The target was a WGR domain-containing protein from Cyanobacteriota.

Target sequence: MTSYTISQNSSQLYKNYLIVTRFARAWWWATVIDPSGIELTQGIFCHAEGQSSPREAIERAQRDIDTFDRHQGFYSSGH

Starting nanobody, numbered sequentially along the chain: EVQLQASGGGLVQPGGSLRLSCAASGITSEILLMSWYRQAPGKQREVVATINGNGTKLYQDSVEGRFTISRDMAKNTVYLQMNSLKPEDTAVYFCNALIDEGPVRNYWGQGTQVTVSS

Modelled complex:
């Protein structure tokens, strides 16, 4: 065993989005996948700074989803 | 190259069961998540079930209790056992893999048709 950092892969469904954490560049990050399976990487999902724990990365992603879903909910209801 | 091969679809009566399989090949990096999605005619594709690298399973509310995702790590294969099938489960089912290759990469298999009809 040569790894000093054990990658912890946390995943959850939040409002039908997938949130998957990973440890990269000394920080925790969350990958957000929309309900249809498309990774969201632009706008409010684009972050310059990582988080100190998987939980914090998830919580940030949940807030991002809440903001994004609010705007998408309005737009989607018009179709 | 990563390839996902889904199979096991078919026609079944309401209340019946089917087992879908998704075999992955060409994997050289850590799989973060494997998932089943489905798309019914005229509807947006939606997540059905996921299983991550440590074996944690997640389900869409509408299938929880009826569907079970599992994997065979030796074969790099993921299964979806679908029980108590309903007409609203009719869809094309797709296998998906999220792989950490440095950048995270998202891979899709070809769909397999599941039809639940009298």
């Amino acid at each position: 065993m040569t790894s000093y950092t054990i990658s912890q892969n946390s995943s959850q469904l939040y409002k039908n989005y997938l949130i998957v954490t990973r440890f990269a560049r000394a920080w925790w990050w969350a990958t957000v996948i929309d309900p249809s399976g498309i990774e969201l990487t632009q706008g409010i999902f684009c972050h310059a700074e990582g988080q100190s724990s998987p939980r914090e990365a998830i919580e940030r992603a949940q807030r991002d989803i809440d903001t994004f879903d609010r705007h998408q909910g309005f737009y989607s209801s018009g179709h | 190259e990563v390839q996902l091969q889904a199979s096991g679809g078919g026609l079944v009566q309401p209340g019946g069961s089917l087992r879908l399989s998704c075999a992955a090949s060409g994997i050289t990096s850590e799989i973060l998540l494997m998932s089943w999605y489905r798309q019914a005619p005229g509807k947006q594709r939606e997540v059905v079930a996921t299983i991550n690298g440590n074996g944690t399973k997640l389900y869409q509310d509408s299938v929880e209790g009826r569907f079970t995702i599992s994997r065979d790590m030796a074969k790099n294969t993921v299964y979806l056992q679908m029980n108590s099938l309903k007409p609203e489960d009719t869809a094309v089912y797709f296998c998906n893999a999220l792989i950490d290759e440095g950048p995270v990469r998202n891979y899709w298999g070809q769909g397999t048709q599941v039809t639940v009809s009298s």

All structures and changes in binding described here were computed predictions, not laboratory measurements.

The first design made the substitutions I31G+L58Y in the starting nanobody, which served as the template, the best design so far. One would expect this variant to bind the target far more weakly. In CDR2, L58 had rested against target S11, Q12 and L13, whereas the tyrosine kept only L13. Position 31, in CDR1, had no lasting contact either way, though its neighbor L32 traded a backbone hydrogen bond to target N9 for simple packing. Neither substitution could be blamed alone, and neither was kept.

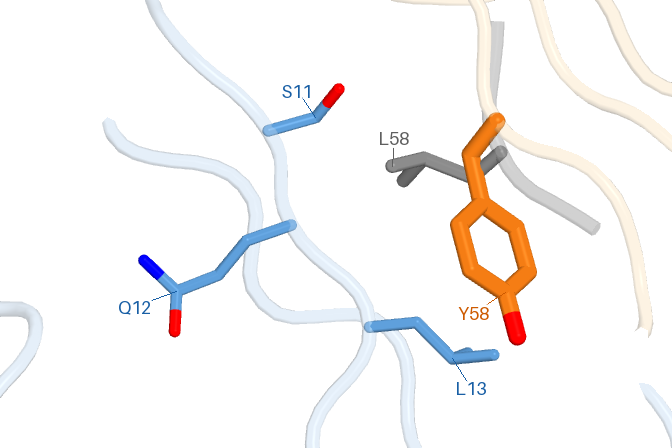
L58Y beside target S11, Q12 and L13, with the old side chain in gray, the new one in orange and target residues in blue. Each close-up shows one of several predicted models, with close polar atoms joined by dashes; the text counts only contacts that most of the models share.

With N52T+V104L, predicted binding came out much weaker than for the template. In CDR2, N52 had hydrogen-bonded to target S11, which the shorter, branched threonine only grazed. In CDR3, L104 kept valine's contact with target R22 and added T31, while binder D100 gained a salt bridge to R22. These gains apparently did not offset the losses, which included the contact of binder L33 with target L18 and the hydrogen bond from binder N106 to target G37.

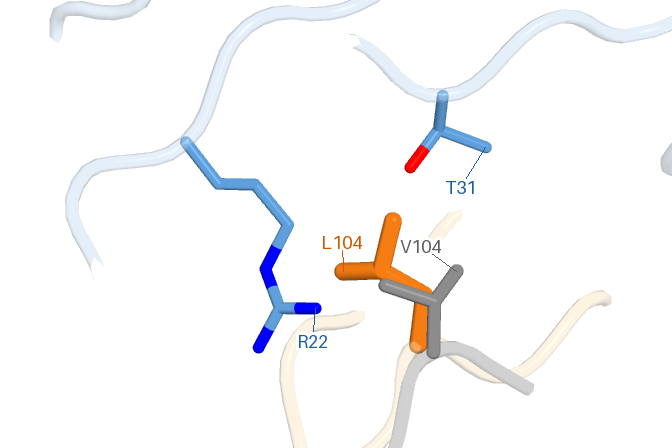
V104L with target R22 and T31.

There was reason to expect that the next substitution, S35R, made binding much weaker. The small CDR1 serine had only brushed target L18, and with arginine the binder could not be placed reliably on the target. A long, charged side chain may have found too little room beside that leucine.

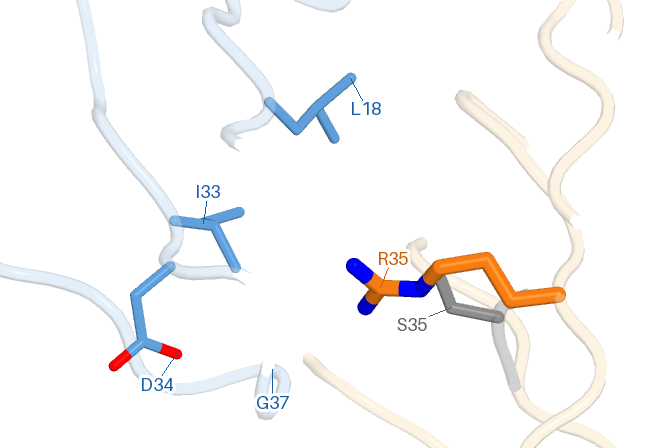
S35R among target L18, I33, D34 and G37.

With N54G+L58N in place, the binder was predicted to roughly match the template, which was retained. Glycine gave up the hydrogen bond from binder N54 to the backbone of target N9, and binder L32 also lost its bond to N9. However, N58 stayed against target Q12 and L13 and formed a hydrogen bond with S11. An amide suits a serine hydroxyl, and this pairing may have balanced the losses.

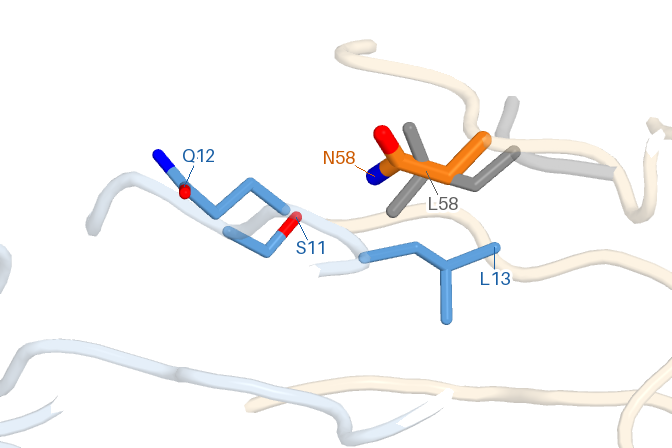
L58N alongside target S11, Q12 and L13.

One would expect the L33M+L98F design to bind far more weakly than the template. L33 in CDR1 had lain against target L18, and L98 in CDR3 against target V20, both aliphatic strand residues. The variant gave no dependable complex, so its contacts could not be read. Both replacements were hydrophobic, suggesting that this patch also demanded a particular shape.

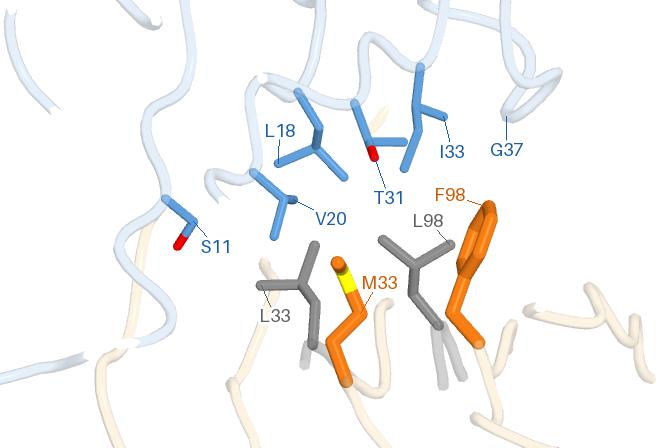
L33M+L98F with target S11, L18, V20, T31, I33 and G37.

With L33E+L98Y at the same positions, computed binding came out far weaker than for the template. The way this variant met the target was also uncertain. A carboxylate and a bulky phenol would plausibly be poor partners for target L18 and V20, since burying polar groups against hydrocarbon strips away their water without supplying new hydrogen bonds.

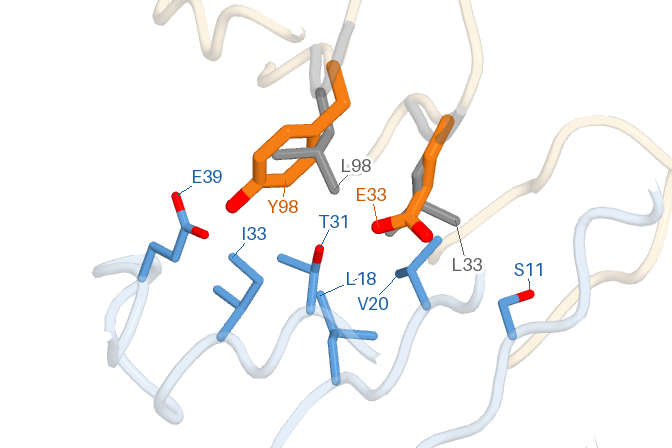
L33E+L98Y laid onto the template's pose, near target S11, L18, V20, T31, I33 and E39.

There was reason to expect that N52D+K57P made binding neither stronger nor weaker. Binder D52 only skimmed target N9, S10 and S11, without asparagine's hydrogen bond to S11, and position 57 made no persistent contact before or after. Binder N54 gained a hydrogen bond to the backbone of target S7 as binder L32 lost its bond to target N9, perhaps an even exchange. The template stayed unchanged.

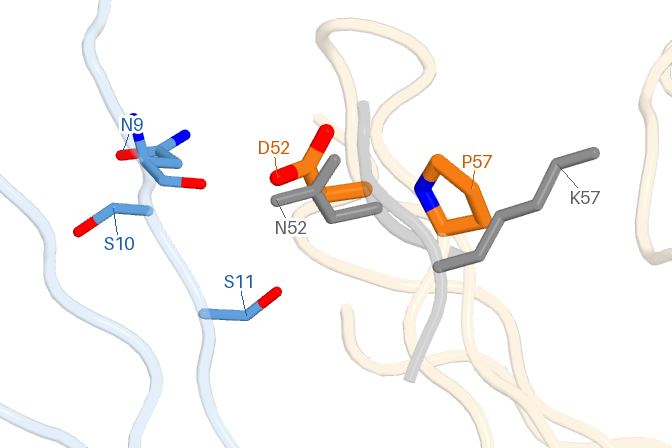
N52D+K57P with target N9, S10 and S11.

With only L98F in place, the binder was predicted to underperform the template. The ring met target I33 and E39 instead of V20. Farther away, binder L32 lost its hydrogen bond to target N9 and binder L58 lost contact with target L13, as though the extra bulk had shifted the binder. The decline was smaller than with L33M+L98F, implying that methionine had added a penalty in that pair.

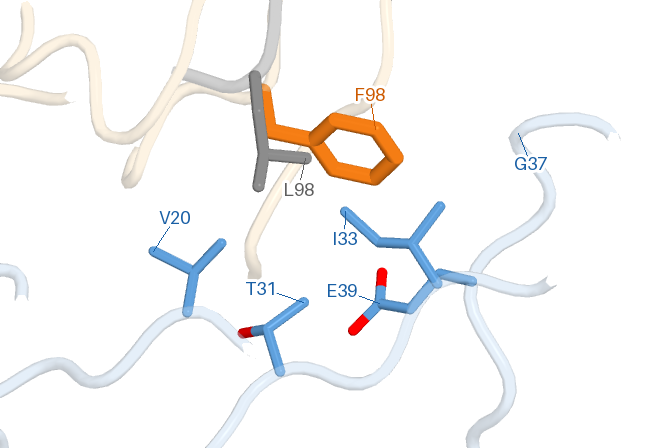
L98F among target V20, T31, I33, G37 and E39.

One would expect the N52L+L58S variant to hold the target much more weakly than the template did. Binder L52 touched target S11 and Q12 but had no polar group to preserve the hydrogen bond to S11. The small S58 reached only target L13, and the bond from binder L32 to target N9 disappeared. CDR2 thus seemed to lose both polar pairing and surface coverage.

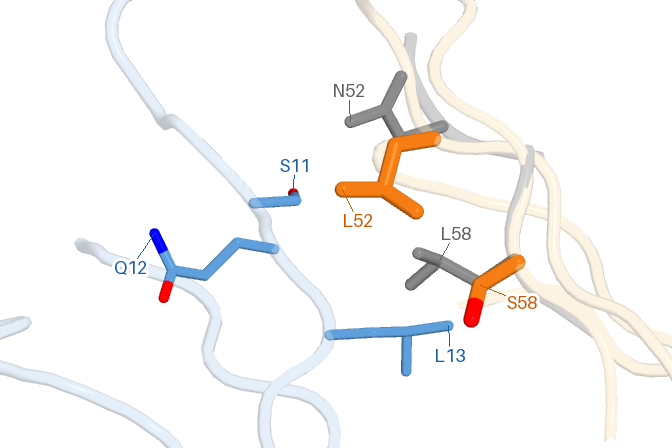
N52L+L58S near target S11, Q12 and L13, with the old binder laid onto the new pose.

With L32A, modelled binding came out weaker than for the template. Binder L32 had hydrogen-bonded through its backbone to target N9, whereas alanine made only glancing contact with target N9 and V20. New links to target R22, a salt bridge from binder D100 and a backbone hydrogen bond from binder G102, did not compensate. Alanine has the same backbone groups, so the leucine side chain probably helped position the loop.

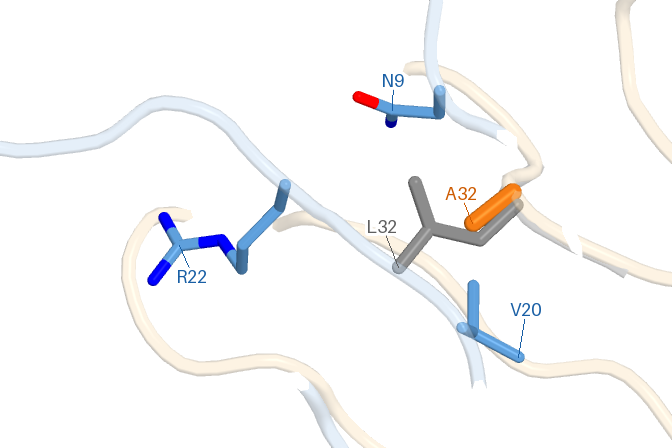
L32A with target N9, V20 and R22.

There was reason to expect that N106Q, in CDR3, made binding stronger. Both asparagine and glutamine hydrogen-bonded to the backbone of target G37, in a loop, so the contacts did not explain the gain. The extra methylene might have let the same amide bond with less strain. This design became the template.

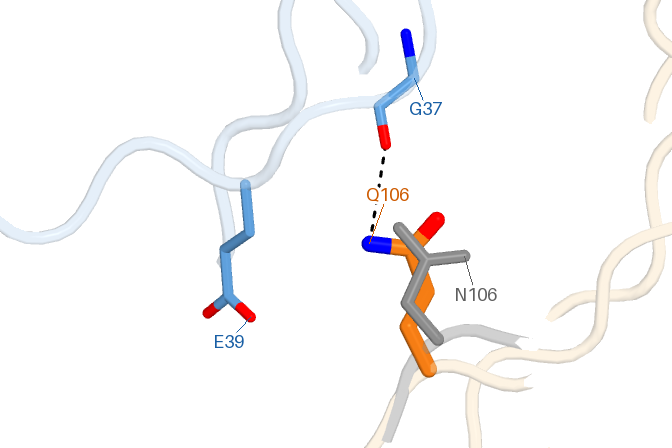
N106Q beside target G37 and E39.

With L33K+L58F in place, the binder was predicted to fall far short of the new template. There, binder L33 had contacted both L18 and V20 of the target, and binder L58 had spanned target S11, Q12 and L13. No trustworthy arrangement emerged for the variant. A charge at the hydrophobic patch, a rigid ring at position 58, or both could have been responsible.

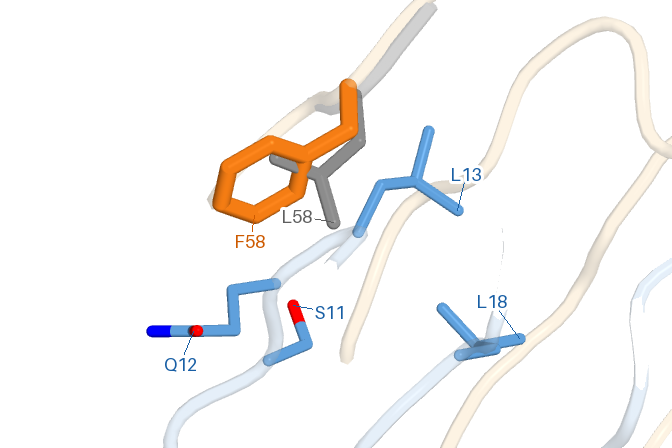
L58F near target S11, Q12, L13 and L18, with the variant laid onto the template's pose.

One would expect the L33W+N54S design to bind much less tightly than the template. It replaced the leucine facing target L18 and V20, along with the asparagine bonded to the backbone of target N9. The resulting complex was too uncertain to interpret. Since losing N54 had been tolerated in an earlier pair, the large indole was the likelier cause, although it was not tested alone.

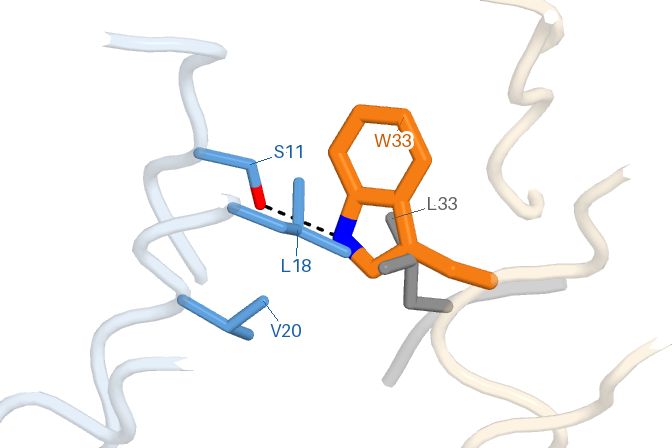
L33W with target S11, L18 and V20.

With I31G alone, predicted binding came out about equal to the template's, and the template was kept. Neither isoleucine nor glycine engaged the target consistently, so the side chain appeared dispensable. This pointed to L58Y as the main liability in the first design, although the template had since acquired Q106.

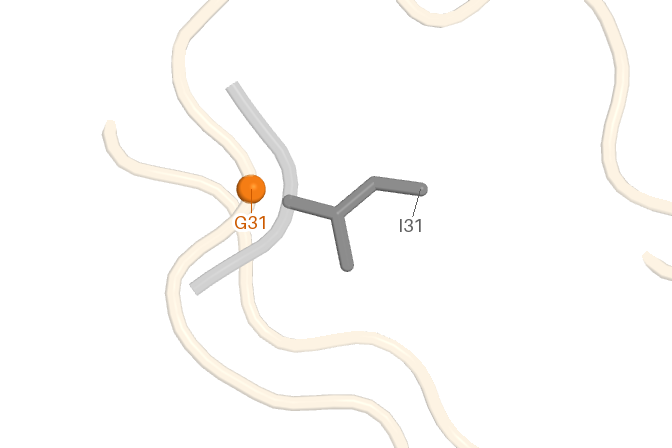
I31G, with no target residue close enough to be drawn.

There was reason to expect that N52Y+L58S made binding far weaker. Binder Y52 reached target S11, Q12 and L18 and hydrogen-bonded to the backbone of L13, but gave up asparagine's bond to S11. Binder S58 again retained only target L13, and binder L32 lost a contact it had made with target R22 in this template. The tyrosine's wider reach apparently could not make up for what the pair disturbed.

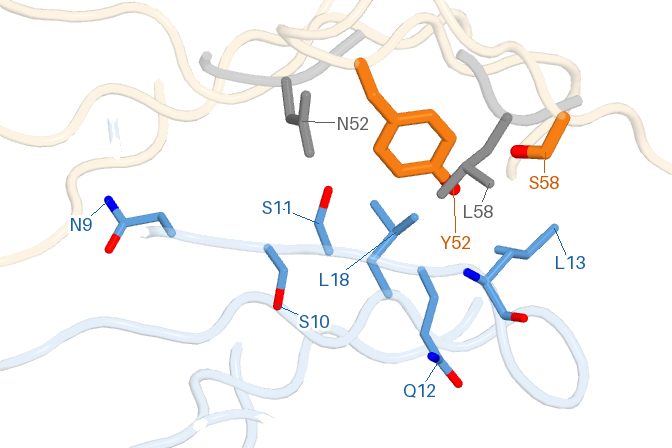
N52Y+L58S among target N9, S10, S11, Q12, L13 and L18.

With L33Y+N54H in place, the binder was computed to underperform the template by a wide margin. Binder Y33 still lay against target L18 and V20, while H54 touched target N9 without the former hydrogen bond to its backbone. Binder V47 picked up target L13, and binder L32 lost target R22. These modest shifts did not fully explain so large a drop, but every design that had replaced L33 had fared badly.

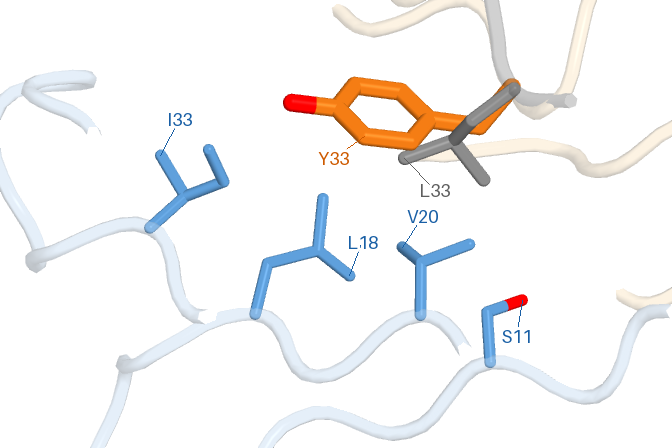
L33Y with target S11, L18, V20 and I33.

One would expect the I31G+N52D variant to bind the target more tightly than the template. G31 still made no regular contact, but where N52 had bonded only to target S11, D52 hydrogen-bonded to S10, S11 and the backbone of S11. A carboxylate is well suited to accepting bonds from hydroxyls and backbone amides. Because I31G alone had been neutral, aspartate probably supplied the gain, though it may have needed this background, since N52D+K57P had not improved the starting nanobody. Both substitutions joined Q106 in the template.

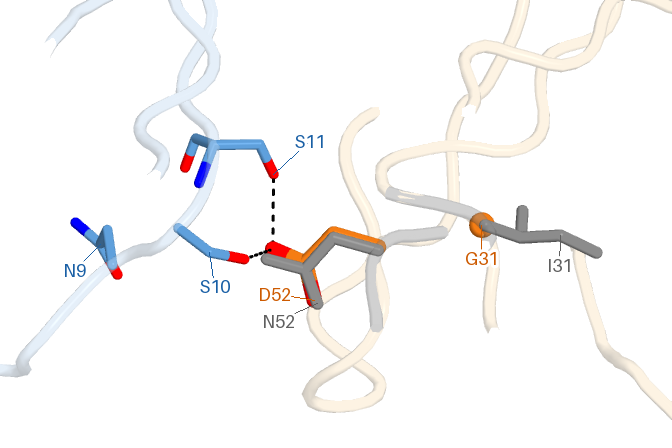
I31G+N52D with target N9, S10 and S11.

With L32M+D52Q, predicted binding came out much weaker than for that template. Binder Q52 touched target Q8 and S11 and kept a hydrogen bond to S11, but lost those to S10 and the S11 backbone. Binder M32 did not maintain leucine's contact with target R22. New contacts from binder V47 to target N16 and from binder G102 to R22 were not enough. The longer, neutral glutamine probably fitted the serines less well, though methionine may have shared the blame.

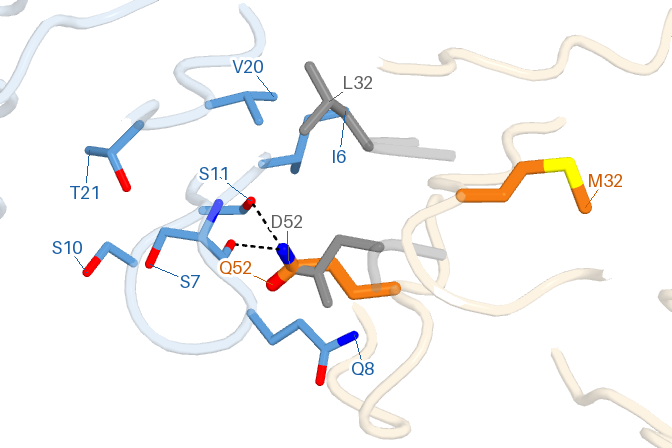
L32M+D52Q among target I6, S7, Q8, S10, S11, V20 and T21.

There was reason to expect that N54G+V104P made binding stronger, and both substitutions were kept. In the template, N54 had hydrogen-bonded to target S10; G54 instead bonded backbone to backbone with target N9. Proline preserved valine's contact with target R22. In CDR1, E30 gained packing and a hydrogen bond with target S7, and G31 a backbone bond with target T5, while binder L33 lost target L18 and binder D100 lost a salt bridge to R22. Glycine may have allowed a closer approach and proline may have stiffened CDR3, but their effects were not separated.

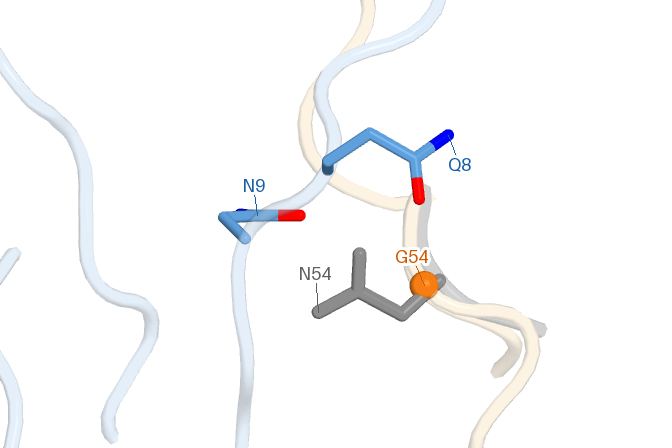
N54G beside target Q8 and N9, with the old binder laid onto the new pose.

This design, I31G+N52D+N54G+V104P+N106Q, was the best overall. Its interface was modelled with confidence, and it was predicted to bind far better than the starting nanobody.

Final sequence: EVQLQASGGGLVQPGGSLRLSCAASGITSEGLLMSWYRQAPGKQREVVATIDGGGTKLYQDSVEGRFTISRDMAKNTVYLQMNSLKPEDTAVYFCNALIDEGPPRQYWGQGTQVTVSS

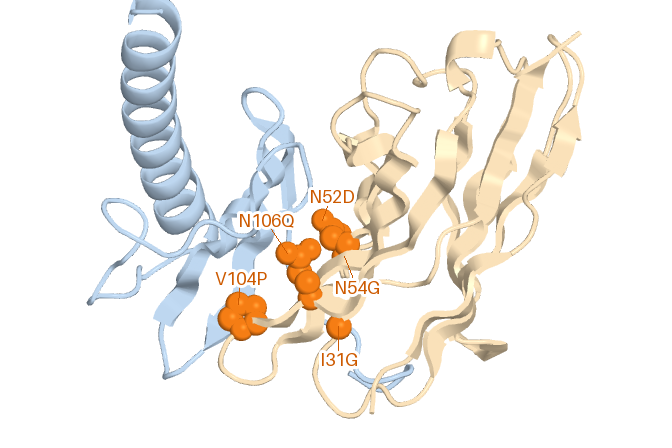
The whole final complex, with the target in pale blue, the binder in pale orange and side chains that differ from the start as orange spheres.

Along the target's N-terminal loop and the start of the following strand, the predictions favored compact residues and hydrogen bonds. Aspartate at binder position 52 paired with target S10 and S11, glycines at 31 and 54 offered their backbones to target T5, S7 and N9, and binder E30 also engaged S7. Position 58 did best with a medium-sized side chain spanning target S11 to L13, either leucine or possibly asparagine.

Over the target's strands, they favored leucine at binder positions 32, 33 and 98. In the final complex, L32 met target R22, L33 met V20, and L98 covered V20, T31 and I33, with binder T50 against target L18 and proline at 104 accommodated beside R22. At the target loop from P35 to G37, glutamine was preferred to asparagine at binder position 106, alongside framework contacts from Y37, R45, V47 and W108 that were never varied.

The predictions disfavored arginine at binder position 35, alanine at 32 and phenylalanine at 98, each tested alone. On the less direct evidence of paired substitutions, they also argued against methionine, charged or aromatic residues at 33, aromatic residues or serine at 58, and threonine, leucine, tyrosine or glutamine at 52.